# Nanobody mutations against a Thorarchaeota MoaD/ThiS family protein

The nanobody covered a largely hydrophobic surface on a MoaD/ThiS family protein from a Thorarchaeota archaeon. The site ran from short helices near the N-terminus across a patch of strands to loops carrying charged side chains. Every structure and outcome here came from a prediction model, and none was measured in an assay.

Target sequence: MSWVSCLTQDLRTIRATLVEVTSTKTVADLLHELNLSTDHVVLVDGQRLELDALVNENDRVVVLPLITGG

Starting nanobody: QVQLQESGGGLVQAGGSLRLSCAASGHTNNIYAMGWFRQAPGKEREFVGAINWVYDTISYADSVKDRFTISRDNAKNTVYLEMNNLKPEDTAVYYCAALGWTLIDGYLTIDKEYWGQGTQVTVSS

Predicted structure:
């Protein structure tokens, strides 16, 4: 099966951060609070959110670096 | 832990179009990618195309590029394969597949692979 070669980036370089959100804010504001640029992907319950989307208290938030070329 | 259900297969004339659906259920919050494979009688299963759910990228096999389109409905955890200008050589069982991810020492790792039961697509000449 070859979809690993078709879809998989070098995952050994993708360090994820689990984030506890204490109040509702935009993804952009969350990244700013973490001292991260907008070159990151933010997932809530496995769904990627845009910078202007809201994250809420108690959301399961995972922050990943944006992959170059992806 | 993740169940995949394909639908939309059938018989179509060459040059026609068909849309396949794959609904994911169960523990779907850690899906890395979903995609489509196909297997014709007497041939090995081959990659058709897939969508990365984390980075929103889409890849296609060269044989279907420009004729097939993959899309997703995030609210329904569903991936679609729109097949246009179908040819008899597209006749196959089409399988939905998914890659699950987890974190190991803070790194994203593919840990599981899920498969649907397949749906038959037959393109008549």

Numbering is sequential along each chain, rather than an antibody scheme. Mutations always refer to the nanobody, and each trial was compared with its parent, the best design up to that point.

## Trial 1

With p.Tyr32Arg, the nanobody was less likely to bind, by the model. Tyr32 in CDR1 had rested against target Leu11, and the mutant could not be placed with confidence. A flexible, charged side chain was probably a poor substitute for a ring beside that leucine.

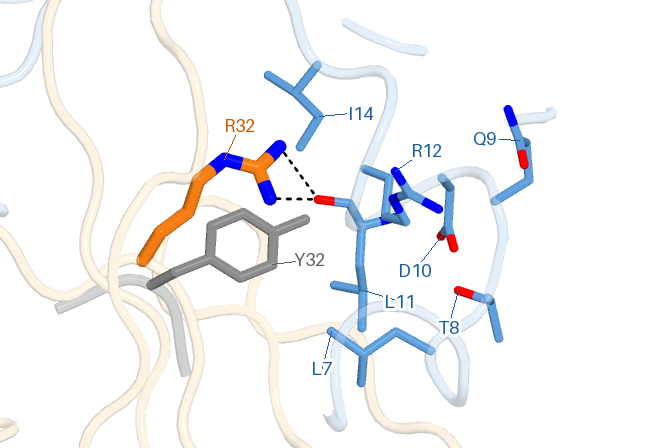
The p.Tyr32Arg site near target Leu7 and Leu11, with the old side chain gray, the new one orange and target residues blue. Throughout, dashed lines are the polar contacts of just the one model drawn; the text counts only contacts that most of the models share.

## Trial 2

p.Glu113Asp left the modelled interface about as good as before. Glu113 in CDR3 had hydrogen-bonded to target Trp3, which the shorter aspartate only grazed. That bond appeared dispensable, but the mutation brought no gain and was not kept.

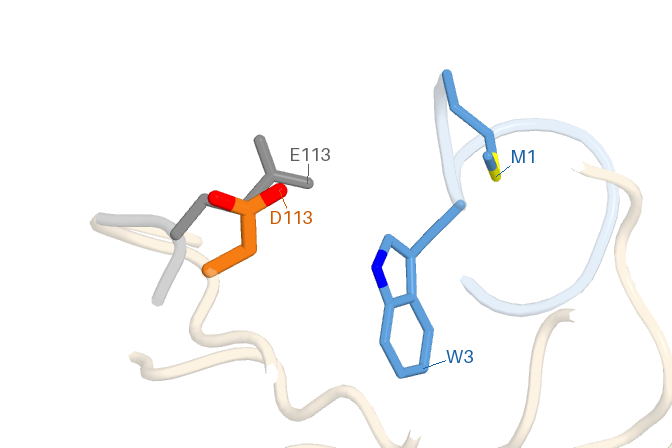
p.Glu113Asp beside target Met1 and Trp3.

## Trial 3

After p.Val54Leu + p.Thr57Lys + p.Tyr107Ile, the modelled interface deteriorated. In CDR2, Val54 had touched the target only lightly and Thr57 had no consistent partner, whereas Tyr107 in CDR3 had lain along target Arg12 through Arg15. Losing that broad ring was a plausible cause, but no reliable pose emerged and the mutations were not separated.

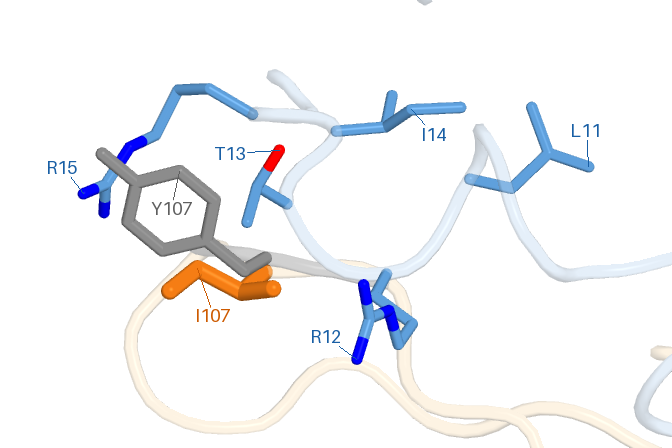
p.Tyr107Ile beside target Leu11 through Arg15.

## Trial 4

p.Tyr32Thr made binding less likely, by the model. The ring that had met target Leu11 was gone, and the docking became uncertain. Since both a long, charged residue and a small, neutral one fared worse here, the missing aromatic surface was the simplest explanation.

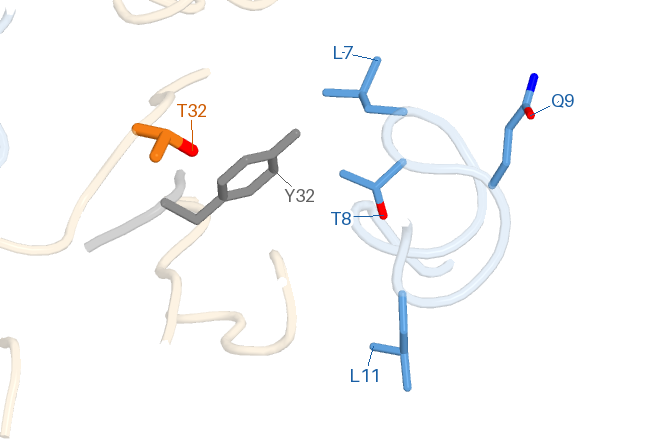
p.Tyr32Thr near target Leu7, Gln9 and Leu11.

## Trial 5

With p.Asp56Trp, the modelled interface improved, and this design became the parent. Asp56 in CDR2 had formed a salt bridge with target Arg48, while tryptophan packed against both Arg48 and Glu50. An indole can lie along the aliphatic parts of charged side chains and interact favorably with a guanidinium group. That apparently outweighed the salt bridge and some losses elsewhere, including Asn29's backbone bond to target Gly46.

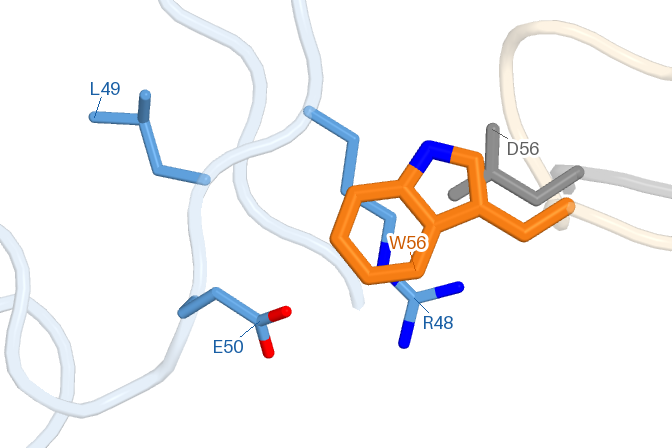
p.Asp56Trp beside target Arg48, Leu49 and Glu50.

## Trial 6

The CDR3 combination p.Ala97Ile + p.Leu99Tyr + p.Trp101Ile was far less likely to bind, by the model. Ala97 and Leu99 had sat against target Trp3, with Leu99 also reaching Val4, and Trp101 had covered target Leu43. No dependable pose remained. Larger side chains may have crowded Trp3, though shrinking residue 101 could also have contributed.

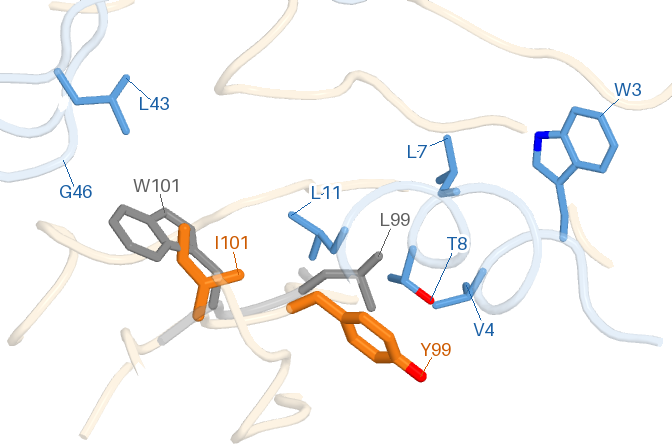
p.Leu99Tyr and p.Trp101Ile near target Trp3, Val4 and Leu43.

## Trial 7

p.Tyr32Leu + p.Gly35Phe + p.Tyr55Gly caused the modelled interface to deteriorate sharply. The change removed Tyr32's ring from target Leu11 and Tyr55's ring from target Val41, Leu66 and Ile67. It also added bulk where Gly35 in CDR1 had just brushed target Trp3. Any of these could explain why the model found no convincing arrangement.

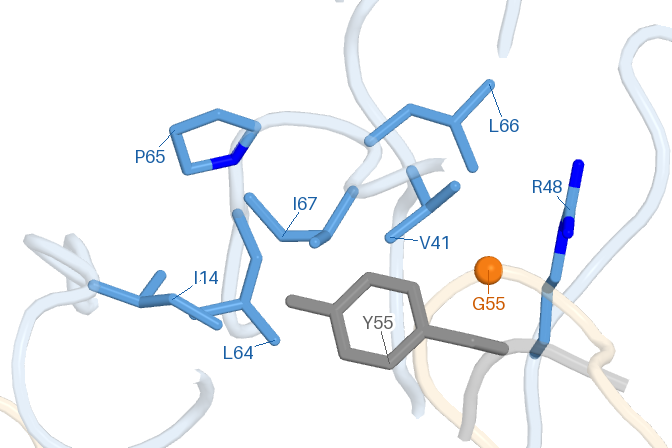
p.Tyr55Gly near target Val41, Arg48, Leu66 and Ile67.

## Trial 8

For p.Tyr55Phe, the predicted likelihood of binding was essentially unchanged, so the parent stayed. Phenylalanine gave up tyrosine's hydrogen bond to the backbone of target Pro65 but kept the main-chain bond to target Arg48. Its ring still met Val41 and Ile67, and exchanged Leu66 for Gln9, Ile14 and Leu64. This hydrophobic patch seemed not to need the hydroxyl.

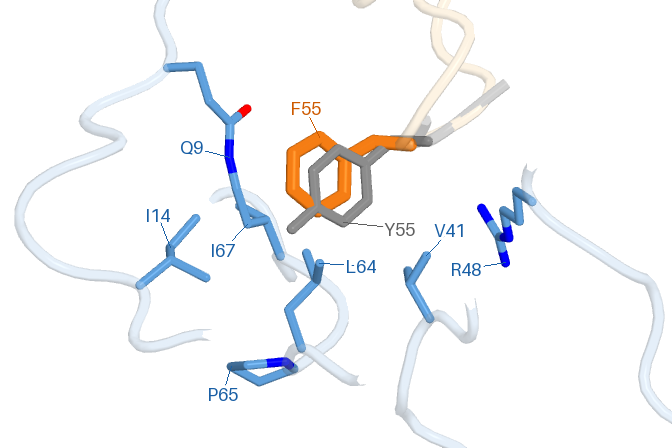
p.Tyr55Phe among target Gln9, Ile14, Val41, Leu64 and Ile67.

## Trial 9

p.Asn30Phe made the nanobody more likely to bind, by the model, and was carried forward with Trp56. Asn30 in CDR1 had hardly reached target Gly46, whereas phenylalanine lay against both Asp45 and Gly46. Glycine leaves its backbone exposed, which probably suited a flat ring. Neighboring Asn29 also gained a hydrogen bond to the backbone of target Asp45, although nanobody Arg72 lost its bond to target Gln47.

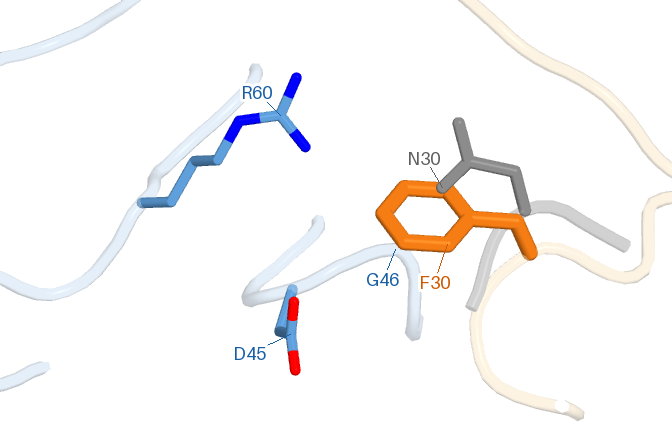
p.Asn30Phe beside target Asp45 and Gly46.

## Trial 10

On the new parent, p.Tyr55Phe neither improved nor worsened the modelled interface appreciably, and it was not retained. The bond to target Pro65 disappeared again, while the ring settled against Val41, Leu64 and Leu66. Its neighbors differed from those in trial 8, suggesting that the patch could accommodate a ring in more than one way.

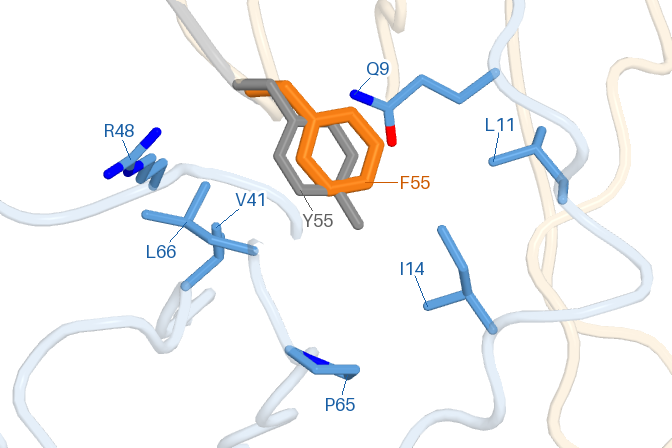
p.Tyr55Phe near target Val41, Arg48, Pro65 and Leu66.

## Trial 11

With p.Trp56Tyr + p.Leu108Lys + p.Ile110Tyr, binding became much less likely, by the model. Trp56 had covered target Arg48 and Glu50, while in CDR3, Leu108 had met target Ile14 and Ile110 had met target Leu11. The mutant had no trustworthy pose. Putting a charge beside Ile14 may have been costly, but the smaller ring at 56 and the bulkier residue at 110 were also suspects.

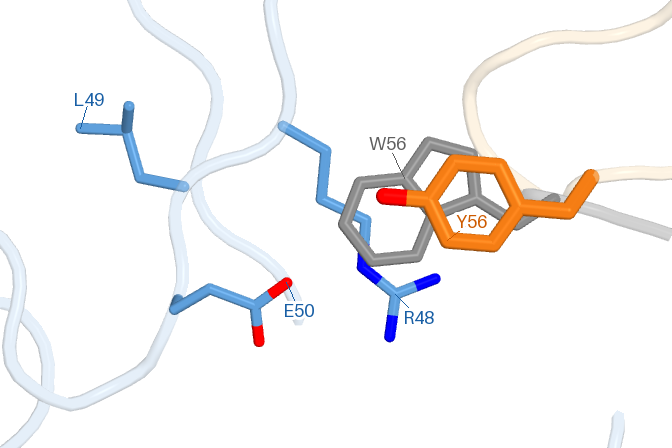
p.Trp56Tyr beside target Arg48, Leu49 and Glu50.

## Trial 12

The modelled interface held roughly steady with p.Trp101Tyr, and the parent was kept. Tryptophan had packed against target Leu43 and Gly46. Tyrosine let go of Leu43 but stayed on Gly46 and hydrogen-bonded to its backbone, apparently an even trade of hydrophobic coverage for a polar contact.

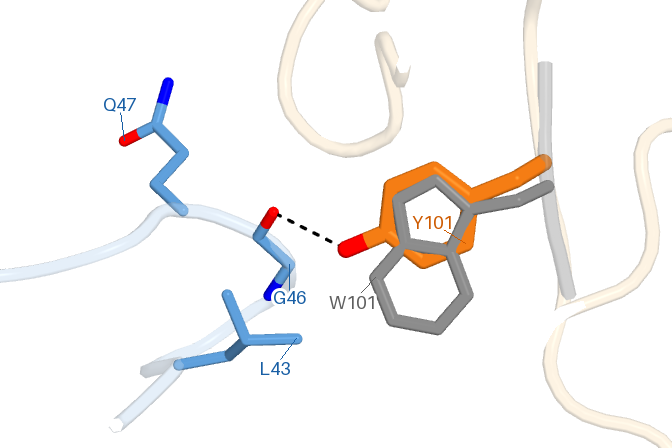
p.Trp101Tyr near target Leu43, Gly46 and Gln47.

## Trial 13

p.Leu108Ile was about as likely to bind as the parent, by the model, and was set aside. Leucine had packed against target Ile14 and shared a main-chain hydrogen bond with it. Isoleucine instead contacted target Leu11 and Leu64, so a similarly sized aliphatic residue seemed able to find equivalent partners nearby.

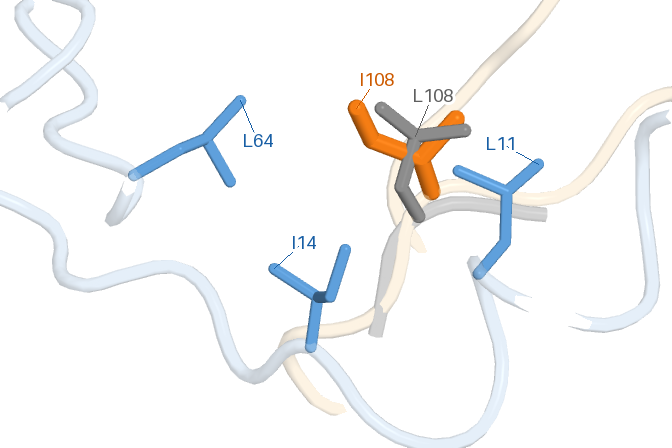
p.Leu108Ile among target Leu11, Ile14 and Leu64.

## Trial 14

The combination p.Tyr55Trp + p.Tyr107Asn + p.Glu113Asp led to a large deterioration in the modelled interface. Trp55 kept tyrosine's packing partners but lost the bond to target Pro65. Asn107 only skimmed target Ile14 and Arg15, where tyrosine had packed, and Asp113 no longer bonded to target Trp3. Because the Pro65 and Trp3 bonds had each been lost harmlessly before, position 107 was the leading suspect, although it was never tested alone.

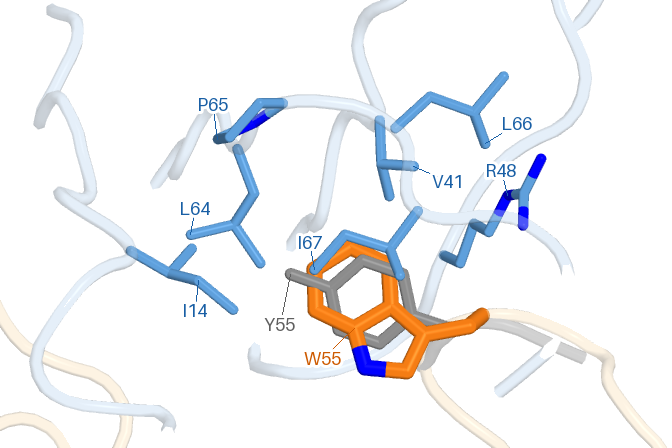
p.Tyr55Trp near target Ile14, Val41, Pro65, Leu66 and Ile67.

## Trial 15

p.Ala33Tyr + p.Thr57Leu + p.Leu108Tyr left the nanobody far less likely to bind, by the model. Ala33 in CDR1 had sat against target Trp3, Thr57 had brushed target Thr8, and Leu108 had contacted target Ile14. Tyrosine may have been too large at 33 or 108, but without a credible pose the cause remained open.

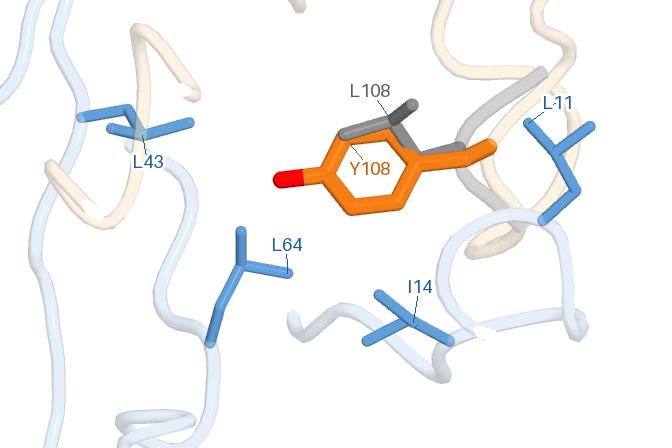
p.Leu108Tyr near target Leu11, Ile14, Leu43 and Leu64.

## Trial 16

With p.Trp53Phe + p.Tyr55Phe + p.Trp101Tyr, the modelled interface improved, and all three mutations were kept. Residue 53 in CDR2 only grazed target Arg48, both before and after. Phe55 lost the Pro65 bond and packed against target Gln9, Leu11, Val41, Leu64 and Ile67. Tyr101 again traded target Leu43 for a bond to the Gly46 backbone, and Trp56 gained contact with target Leu49.

The mutations at 55 and 101 had each been neutral on this parent. The gain could therefore have come from Phe53 or from the combination, and the contacts did not settle which.

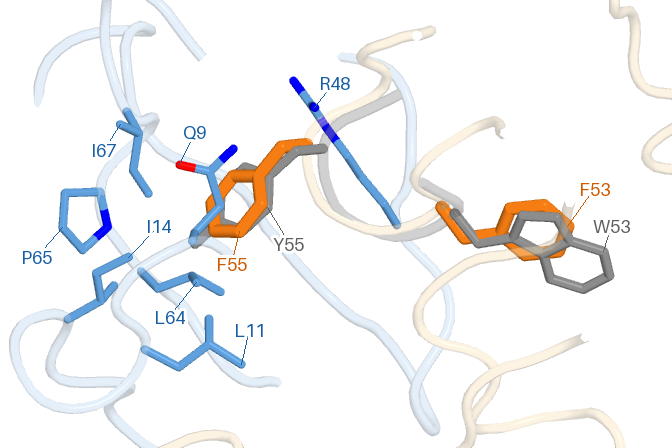
p.Tyr55Phe and p.Trp53Phe near target Gln9, Leu11, Arg48, Leu64 and Ile67.

## The resulting design

The best design overall came from trial 16 and carried p.Asn30Phe + p.Trp53Phe + p.Tyr55Phe + p.Asp56Trp + p.Trp101Tyr. By the model, it was far more likely to bind than the starting nanobody, and its interface was predicted with confidence.

Final nanobody: QVQLQESGGGLVQAGGSLRLSCAASGHTNFIYAMGWFRQAPGKEREFVGAINFVFWTISYADSVKDRFTISRDNAKNTVYLEMNNLKPEDTAVYYCAALGYTLIDGYLTIDKEYWGQGTQVTVSS

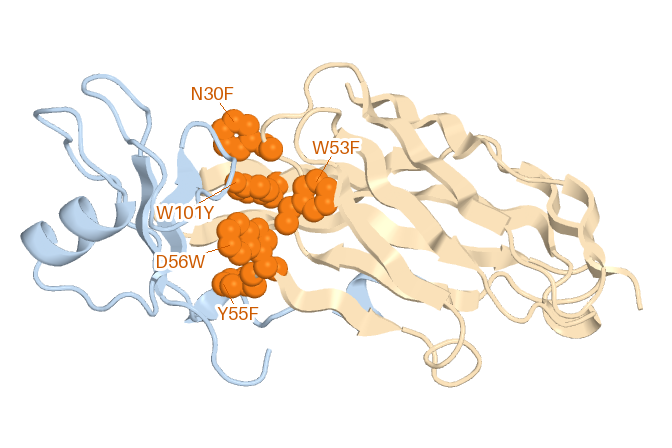
The final complex, with the target pale blue, the nanobody pale orange and the side chains that differ from the start shown as orange spheres.

## What this target wanted

The predictions favored aromatic side chains over the target's loops: Phe30 against Asp45 and Gly46, and Trp56 across Arg48 to Glu50, where it outperformed a salt bridge. The hydrophobic patch around target Val41 accepted tyrosine or phenylalanine at nanobody position 55, with a main-chain bond to target Arg48. Position 101 accepted tryptophan or tyrosine.

On the helical side, the predictions favored keeping Tyr32 against target Leu11 and, less certainly, Tyr107 along target Arg12 to Arg15. Aliphatic residues at 108 and 110 also covered Leu11, and leucine or isoleucine served at 108. Target Trp3 was enclosed by nanobody Ala33, Phe37, Ala50, Ala97 and Leu99.

The clearest thing to avoid was replacing the ring at 32. Added bulk around target Trp3, a charged or large residue at 108, and loss of the ring at 55 or 107 also accompanied poorer predictions, though only in combination with other mutations.